# Fitting a minibinder to a YdhG-like domain-containing protein

A tyrosine projects from a helix of the target, a YdhG-like domain-containing protein, offering an aromatic face among lysines and glutamates. A helical minibinder of 91 residues lies across this helix and the neighbouring loops.

Target sequence: MSTTNVKVDEFLEKTQKWQKELQLLRKLVLECGLTEEYKWRQPCYSFQGSNIVLLGNFKDYCSLSFFKGVLLKDDYDIMVSPGKNSQSVKLIKFLSDREIINNENILKTYIYEAIEVEKLGIKVVLEEKENLKLCSELIEALAANKTLKAAFESLTPGRQRGYNLYFSAPKQQKTKIDRIEKYTKRIIDGYGFHDCVCGHSKKMPTCDGSHKYI

Starting binder sequence: MSLSDLSPREEAAYRVLSRLLGILANPARARRMERKTGQTVEQAKRAVRAFRRRQPEFFEAALRAYRREAGGDEERERGIRELERLLEEER

Predicted starting complex, target first:
């Protein structure tokens, strides 16, 4: 049953730029038999209590986001990651109602695929950082500074990975060491590399949708 | 039967099966891709069994389409062989 949600009605009434596109996406998603909810100030659609897709209203596009989008086959190559640290969510961006109308069957195929993934109990296996390979310069810095070592080890695995990628990226050892020294105080103070960029990272472990809340 | 003849739900079933059989056909690649895809070979095996058990009609339709598309594709043919081996293990 396609029961509508009054908060989604209000959301769409307030939307100016992408109203037609979002109304088409709403209709399409409801036709696939999902339950309409309102979460994170956005229309959210679930199957038997599990979130499947989210509608997005952004300055330069509107979107259909798939909570387990990484598990979809994406043969039409239309899905993008919301950020480089997203391990699960992928989305489709739209710039016109024509893009939705002309691709209705493709979009329904993606939505039904997401429903099937949920029915089968397939889960996104998040990478745990048990085998995080730190660059040698970072290993040496941690060995030389017990305060830094304790602080770094107290960071979440995602924050540890972010720092390690940044420190490992240069080819020259001097540059790696300079970067580590530059960020030593920040690590000691308990901040991740991306902290405070958008204020969202603490609420989503894969916080890579944080720049999508704008 | 071509993929254009499938309903959206049938195509979705085909796409799910195709992904799972691709994992079974090339475990080394699947292990390299685990960080990107979030799936392991063992999860794929469990999902194939659940798919067949829970939705046998969609599973069979998807498998028929997959077999039709597999002609001359070594990886897809290997996926079918690995599926058959998996189903024999269930008895």
């Amino acid at each position: 049953m396609s029961t509508t949600n009054v908060k989604v009605d209000e959301f769409l009434e307030k939307t100016q730029k992408w109203q037609k596109e979002l109304q088409l996406l709403r209709k399409l998603v409801l036709e696939c038999g999902l339950t309409e909810e309102y979460k994170w100030r956005q229309p959210c659609y679930s199957f038997q209590g599990s979130n499947i897709v989210l509608l997005g209203n952004f300055k330069d596009y509107c979107s259909l986001s798939f909570f387990k989008g990484v598990l979809l086959k994406d043969d039409y190559d239309i899905m993008v990651s919301p950020g480089k640290n997203s391990q699960s969510v992928k989305l489709i961006k739209f710039l016109s109602d024509r893009e939705i109308i002309n691709n209705e069957n493709i979009l329904k195929t993606y939505i039904y695929e997401a429903i099937e993934v949920e029915k089968l109990g397939i889960k996104v296996v998040l990478e745990e950082k048990e085998n995080l390979k730190l660059c040698s310069e970072l290993i040496e810095a941690l060995a030389a500074n017990k305060t830094l070592k304790a602080a770094f080890e107290s960071l979440t695995p995602g924050r540890q990975r972010g720092y390690n990628l940044y420190f490992s990226a240069p080819k020259q050892q001097k540059t790696k060491i300079d970067r580590i020294e530059k960020y030593t105080k920040r690590i000691i103070d308990g901040y991740g590399f991306h902290d405070c960029v958008c204020g969202h990272s603490k609420k989503m472990p894969t916080c890579d949708g944080s720049h999508k809340y704008i | 039967m071509s993929l254009s003849d499938l309903s959206p739900r049938e195509e979705a079933a085909y796409r799910v099966l195709s992904r799972l059989l691709g994992i079974l056909a090339n475990p080394a690649r699947a292990r390299r891709m685990e960080r990107k895809t979030g799936q392991t070979v063992e999860q794929a095996k469990r999902a194939v069994r659940a798919f067949r058990r829970r939705q046998p009609e969609f599973f069979e339709a998807a498998l028929r389409a997959y077999r039709r598309e597999a002609g001359g594709d070594e990886e897809r043919e290997r996926g079918i062989r690995e599926l058959e081996r998996l189903l024999e293990e269930e008895r």

That tyrosine is the target's Tyr112. Every structure and binding effect described here is computed, not measured. Each round makes substitutions in the template, meaning the best binder so far, and is judged against it.

## The binder's first helix

Round 1 makes Arg15→Glu, which is predicted to be severely damaging. The arginine forms salt bridges with target Asp75 and Glu113 and lies against Lys73 and Asp75. With glutamate, the binder has no reliable placement, plausibly because a negative charge now faces two others.

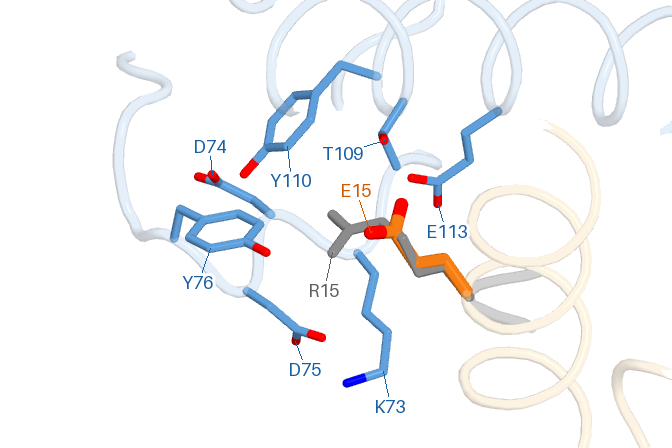
Arg15→Glu overlaid on the earlier pose, with the old side chain gray, the new one orange, and target residues including Lys73, Asp75 and Glu113 blue. The close-ups each come from a single predicted structure, whose polar contacts are dashed; the text follows the consensus of the predictions, so the two can differ.

In round 2, Pro8→Leu is far superior by the score. Both residues rest against target Asn105, Lys108 and Tyr112, but leucine may cover the aromatic ring and the lysine's hydrocarbon stem more snugly. Farther away, binder Thr37 gains contacts with target Val70 and Leu71 and a backbone hydrogen bond with Val125, so the benefit need not be wholly local. Leu8 enters the template.

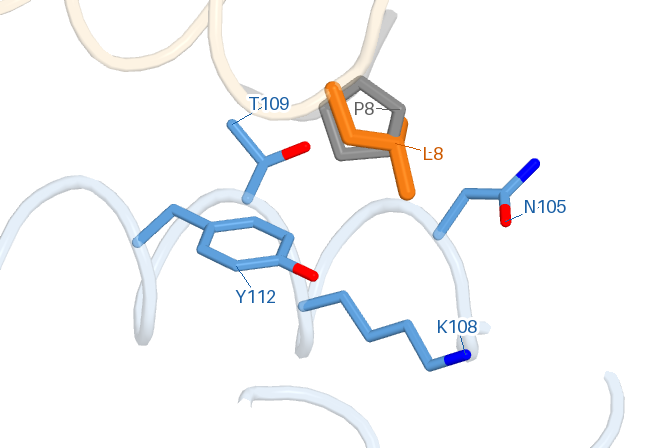
Pro8→Leu beside target Asn105, Lys108, Thr109 and Tyr112.

## Along the target helix

Round 3 tries Phe58→Leu, and the predicted effect is neutral. Phenylalanine has no lasting contact with the target, while leucine just grazes its Glu116. Binder Arg9 gains a salt bridge to that glutamate, without evident benefit. The template keeps Phe58.

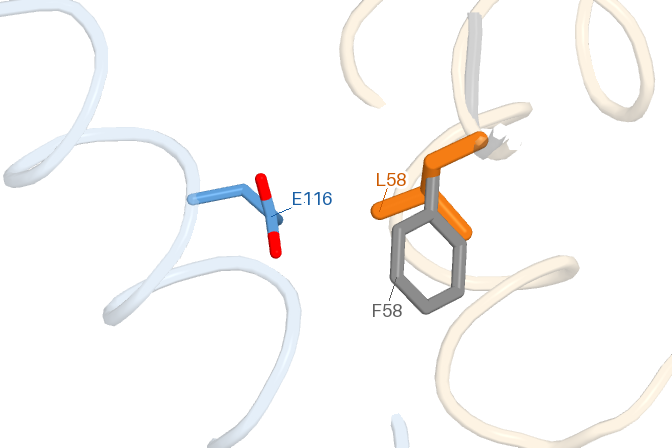
Phe58→Leu near target Glu116.

Ala12→Tyr, in round 4, is predicted to be highly deleterious. Alanine's methyl group nestles against target Tyr112 and Glu113, whereas the variant cannot be placed with confidence. The helices probably approach too closely here to admit an aromatic ring.

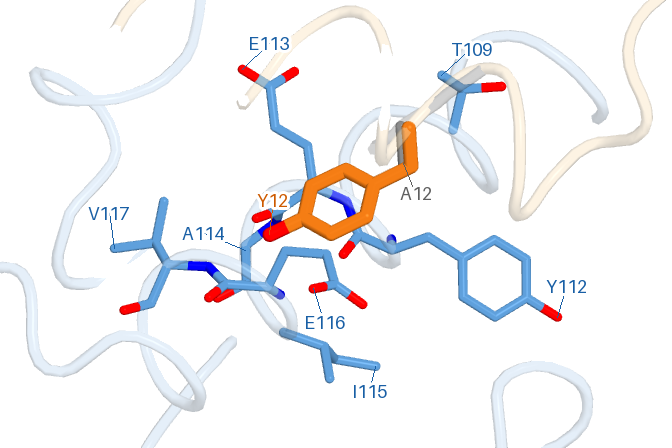
Ala12→Tyr overlaid on the earlier pose, with target Thr109, Tyr112, Glu113 and Glu116.

Round 5 introduces Gln55→Glu, which is predicted to be beneficial. In this binder loop, glutamine forms a hydrogen bond with target Glu116. Glutamate instead makes a salt bridge with target Lys119, an attraction that apparently outweighs the like charge of Glu116 nearby. Glu55 is carried forward.

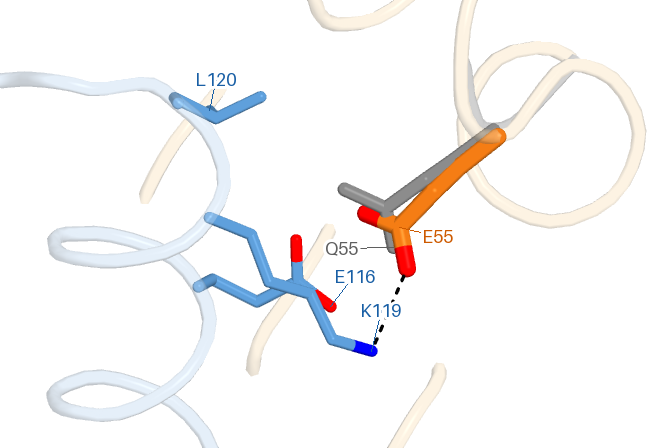
Gln55→Glu beside target Glu116, Lys119 and Leu120.

In round 6, Leu8→Ile is predicted to be tolerated, with no clear gain. Isoleucine keeps the contacts with target Asn105, Lys108 and Tyr112 and adds Thr109, while binder Val16 settles against target Glu116. Either branched hydrophobic side chain seems to serve, and extra contacts alone do not make a better design. Leu8 stays.

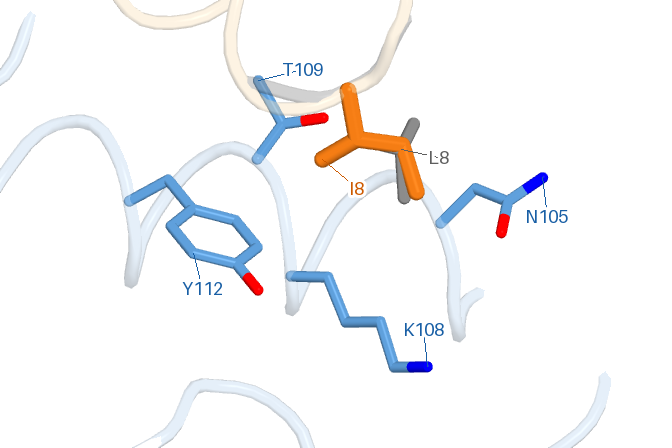
Leu8→Ile beside target Asn105, Lys108, Thr109 and Tyr112.

Round 7 pairs Leu8→Pro with Asn26→Asp, and the result is inferior by the score. Proline meets the same target residues as leucine, and position 26 has no steady partner in either form. Binder Lys36 and Thr37, however, leave target Val70, and Thr37 loses its backbone bond to target Val125. This partial reversal of round 2 points to the proline, although Asp26 may contribute.

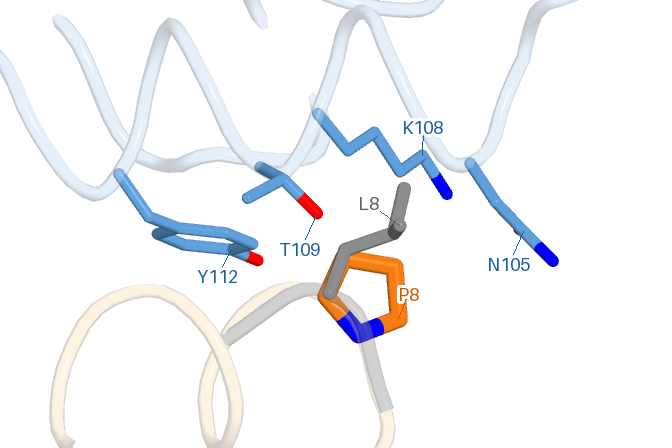
Leu8→Pro near target Asn105, Lys108 and Tyr112, with the old binder overlaid on the new pose.

## Around target Leu120 and Ile122

Round 8 combines Arg9→Asn and Phe51→Val, a pair predicted to be very harmful. Position 9 still meets target Tyr112 and sheds a like charge near Lys119, while position 51 still meets target Leu120. Binder Val16 and Ala47 gain contacts with target Glu116 and Leu120, respectively. Against this, binder Glu11 leaves target Thr109, binder Lys36 leaves target Val70, and binder Arg54 loses its hydrogen bond to the target's Lys119 backbone. The shorter side chains may unsettle the fit, but neither can be blamed alone.

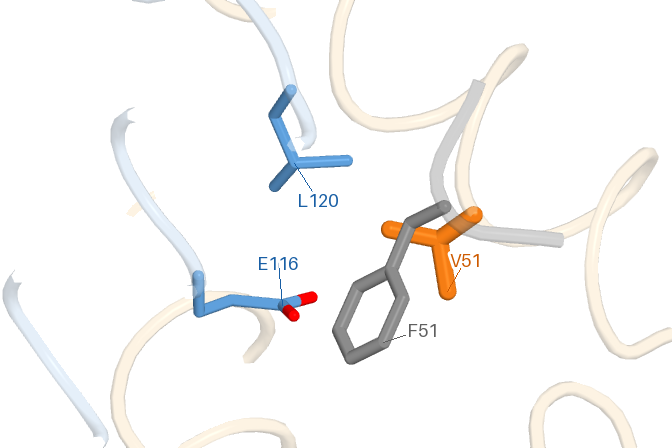
Phe51→Val beside target Glu116 and Leu120.

With Arg19→Val and Phe51→Glu, round 9 is far inferior by the score. In the template, Arg19 donates a hydrogen bond to the backbone of target Leu71, and Phe51 covers target Leu120. The variant has no dependable bound arrangement. Valine's side chain cannot make that bond, and glutamate is a poor partner for leucine, so either could be responsible.

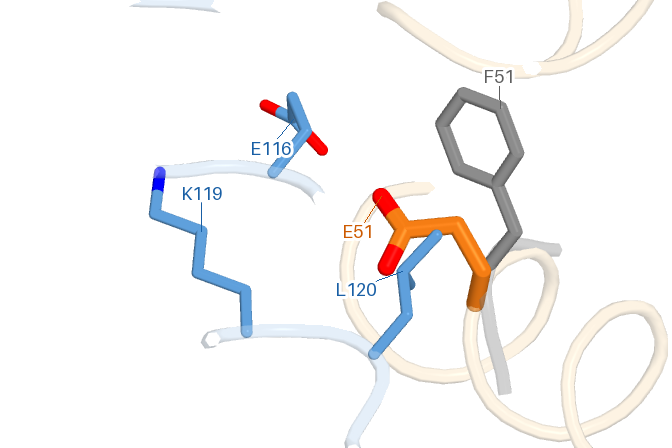
Phe51→Glu overlaid on the earlier pose, with target Glu116, Lys119 and Leu120.

Round 10 tests Val16→Asn, which is predicted to be strongly deleterious. Valine brushes target Glu113, Glu116, Leu120 and Ile122. Asparagine brushes the same glutamates and target Val117, and binder Arg15 gains packing against target Asp75. Such light contacts hardly explain so large an effect. One possibility is that a polar amide is shut away from water without finding hydrogen-bond partners.

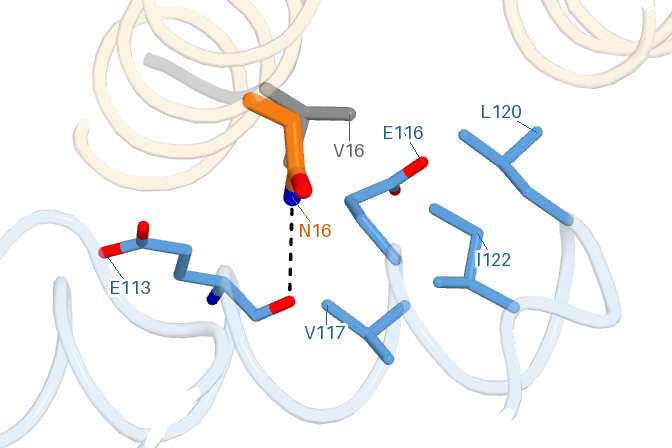
Val16→Asn among target Glu113, Glu116, Val117, Leu120 and Ile122.

## The binder's outer surface and the patch around target Thr109

In round 11, Glu75→Ala is predicted to be harmless but brings no advantage. Neither side chain, on the binder's fifth helix, steadily touches the target. Binder Lys36 loses its contact with target Val70, suggesting that this contact matters little. The template is unchanged.

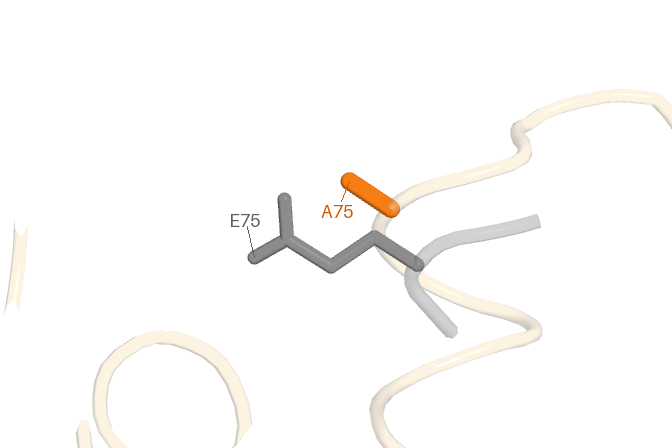
Glu75→Ala in the binder, with no target residue close enough to draw.

Round 12 joins Arg15→Val to Phe51→Tyr, and together they are predicted to be severely damaging. The template's Arg15 bridges target Asp75 and Glu113, and its Phe51 lies on target Leu120, but the variant's position is too uncertain to assign contacts. Loss of the positive charge would agree with round 1, though tyrosine's added hydroxyl may also carry a cost.

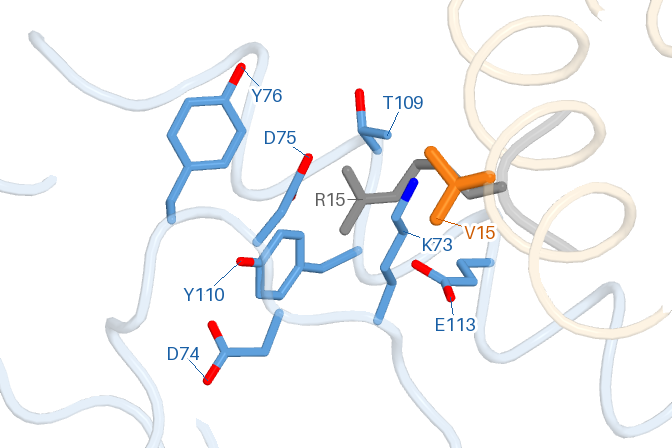
Arg15→Val overlaid on the earlier pose, with target Lys73, Asp75 and Glu113.

Round 13 brings Glu11→Leu and Gly71→Glu, a pair predicted to be advantageous. Leucine, like the glutamate before it, rests on target Thr109 and may better suit its methyl group. Binder position 71, in a loop, has no steady target contact before or after, while binder Arg15 gains a hydrogen bond to the backbone of target Lys73. The credit cannot be divided, and both substitutions join the template.

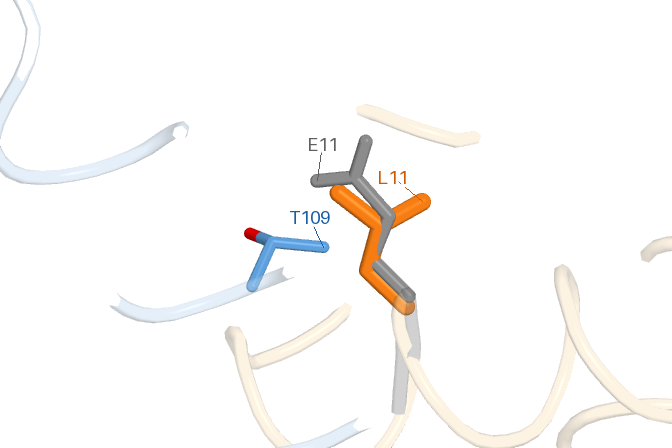
Glu11→Leu beside target Thr109.

## The flanks of target Tyr112

Arg9→Tyr, in round 14, is predicted to be harmful. Tyrosine keeps the contact with target Tyr112 and removes the like charge near Lys119, yet binder Arg15 loses its packing against target Thr109. The local contacts do not explain the decline; perhaps a rigid ring adapts less well than arginine's flexible chain.

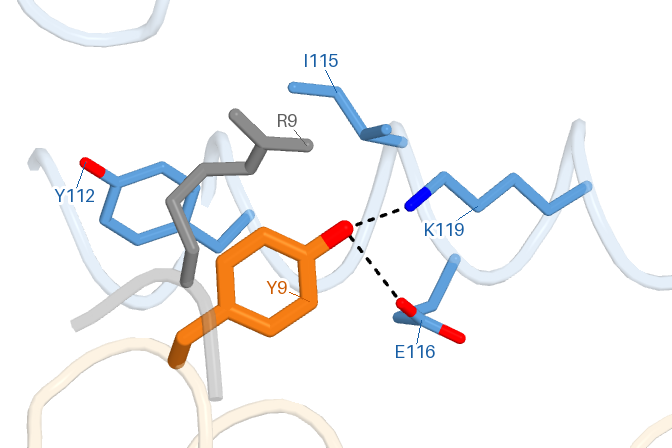
Arg9→Tyr beside target Tyr112, Ile115, Glu116 and Lys119.

Round 15 applies Phe58→Leu to the current template, where it is again predicted to be neutral. Leucine skims target Glu116, whereas phenylalanine has no regular partner. The position appears peripheral, and Phe58 remains.

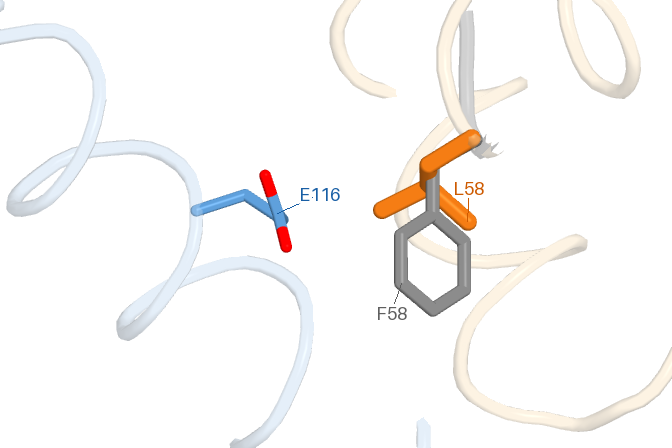
Phe58→Leu near target Glu116.

In round 16, Leu11→Lys is about level with the template by the score. Lysine touches target Thr109 more lightly than leucine does. Binder Arg15 gains target Tyr110 but gives up Thr109 and the Lys73 backbone bond, and binder Gln39 leaves target Ile122. Position 11 therefore does not seem to require a purely hydrophobic side chain. Leu11 is retained.

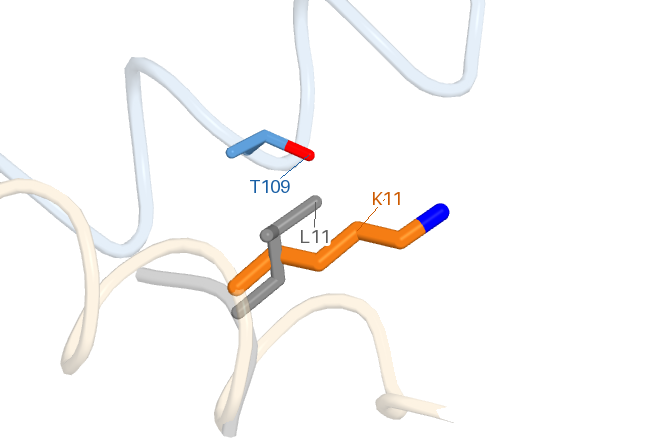
Leu11→Lys beside target Thr109.

Round 17 couples Arg9→Leu with Ala12→Asn and is far inferior by the score. Both original residues lie against target Tyr112, with the alanine also meeting Glu113, and no convincing complex emerges once they are replaced. Crowding at position 12 would fit round 4, but round 14 suggests that losing Arg9 could matter too.

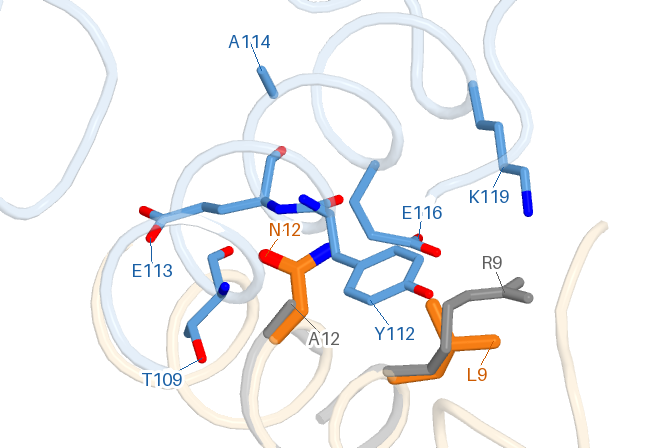
Ala12→Asn and Arg9→Leu overlaid on the earlier pose, with target Tyr112, Glu113, Glu116 and Lys119.

## The whole interface

The best design carries Pro8→Leu, Glu11→Leu, Gln55→Glu and Gly71→Glu. It is far superior to the start by the score, and its interface is predicted with confidence.

Final binder sequence: MSLSDLSLRELAAYRVLSRLLGILANPARARRMERKTGQTVEQAKRAVRAFRRREPEFFEAALRAYRREAEGDEERERGIRELERLLEEER

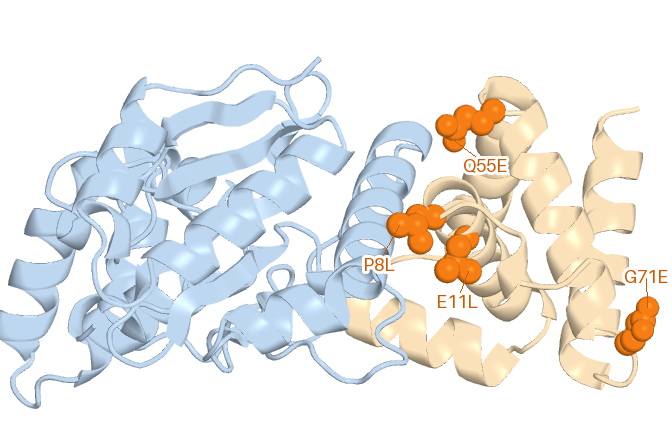
The final complex, with the target pale blue, the binder pale orange, and side chains that differ from the start as orange spheres.

The predictions favor an interface carried by the binder's first helix. Leucine or isoleucine at position 8 and a small alanine at 12 fit against target Tyr112, with arginine preferred to tyrosine at 9. Arginine at 15 complements target Asp75 and Glu113, and nonpolar valine is favored at 16 despite its modest contacts.

Beyond that helix, the predictions favor glutamate at 55, opposite target Lys119. Binder Phe51 on target Leu120 and binder Arg19 at the target's Leu71 backbone are sensible to keep, although neither is tested alone, as is the backbone bond between binder Thr37 and target Val125. Binder positions 11, 58 and 75 allow some variation. The choices to avoid, as modelled, are proline at 8, bulk at 12, loss or reversal of the positive charge at 15, and a polar amide at 16.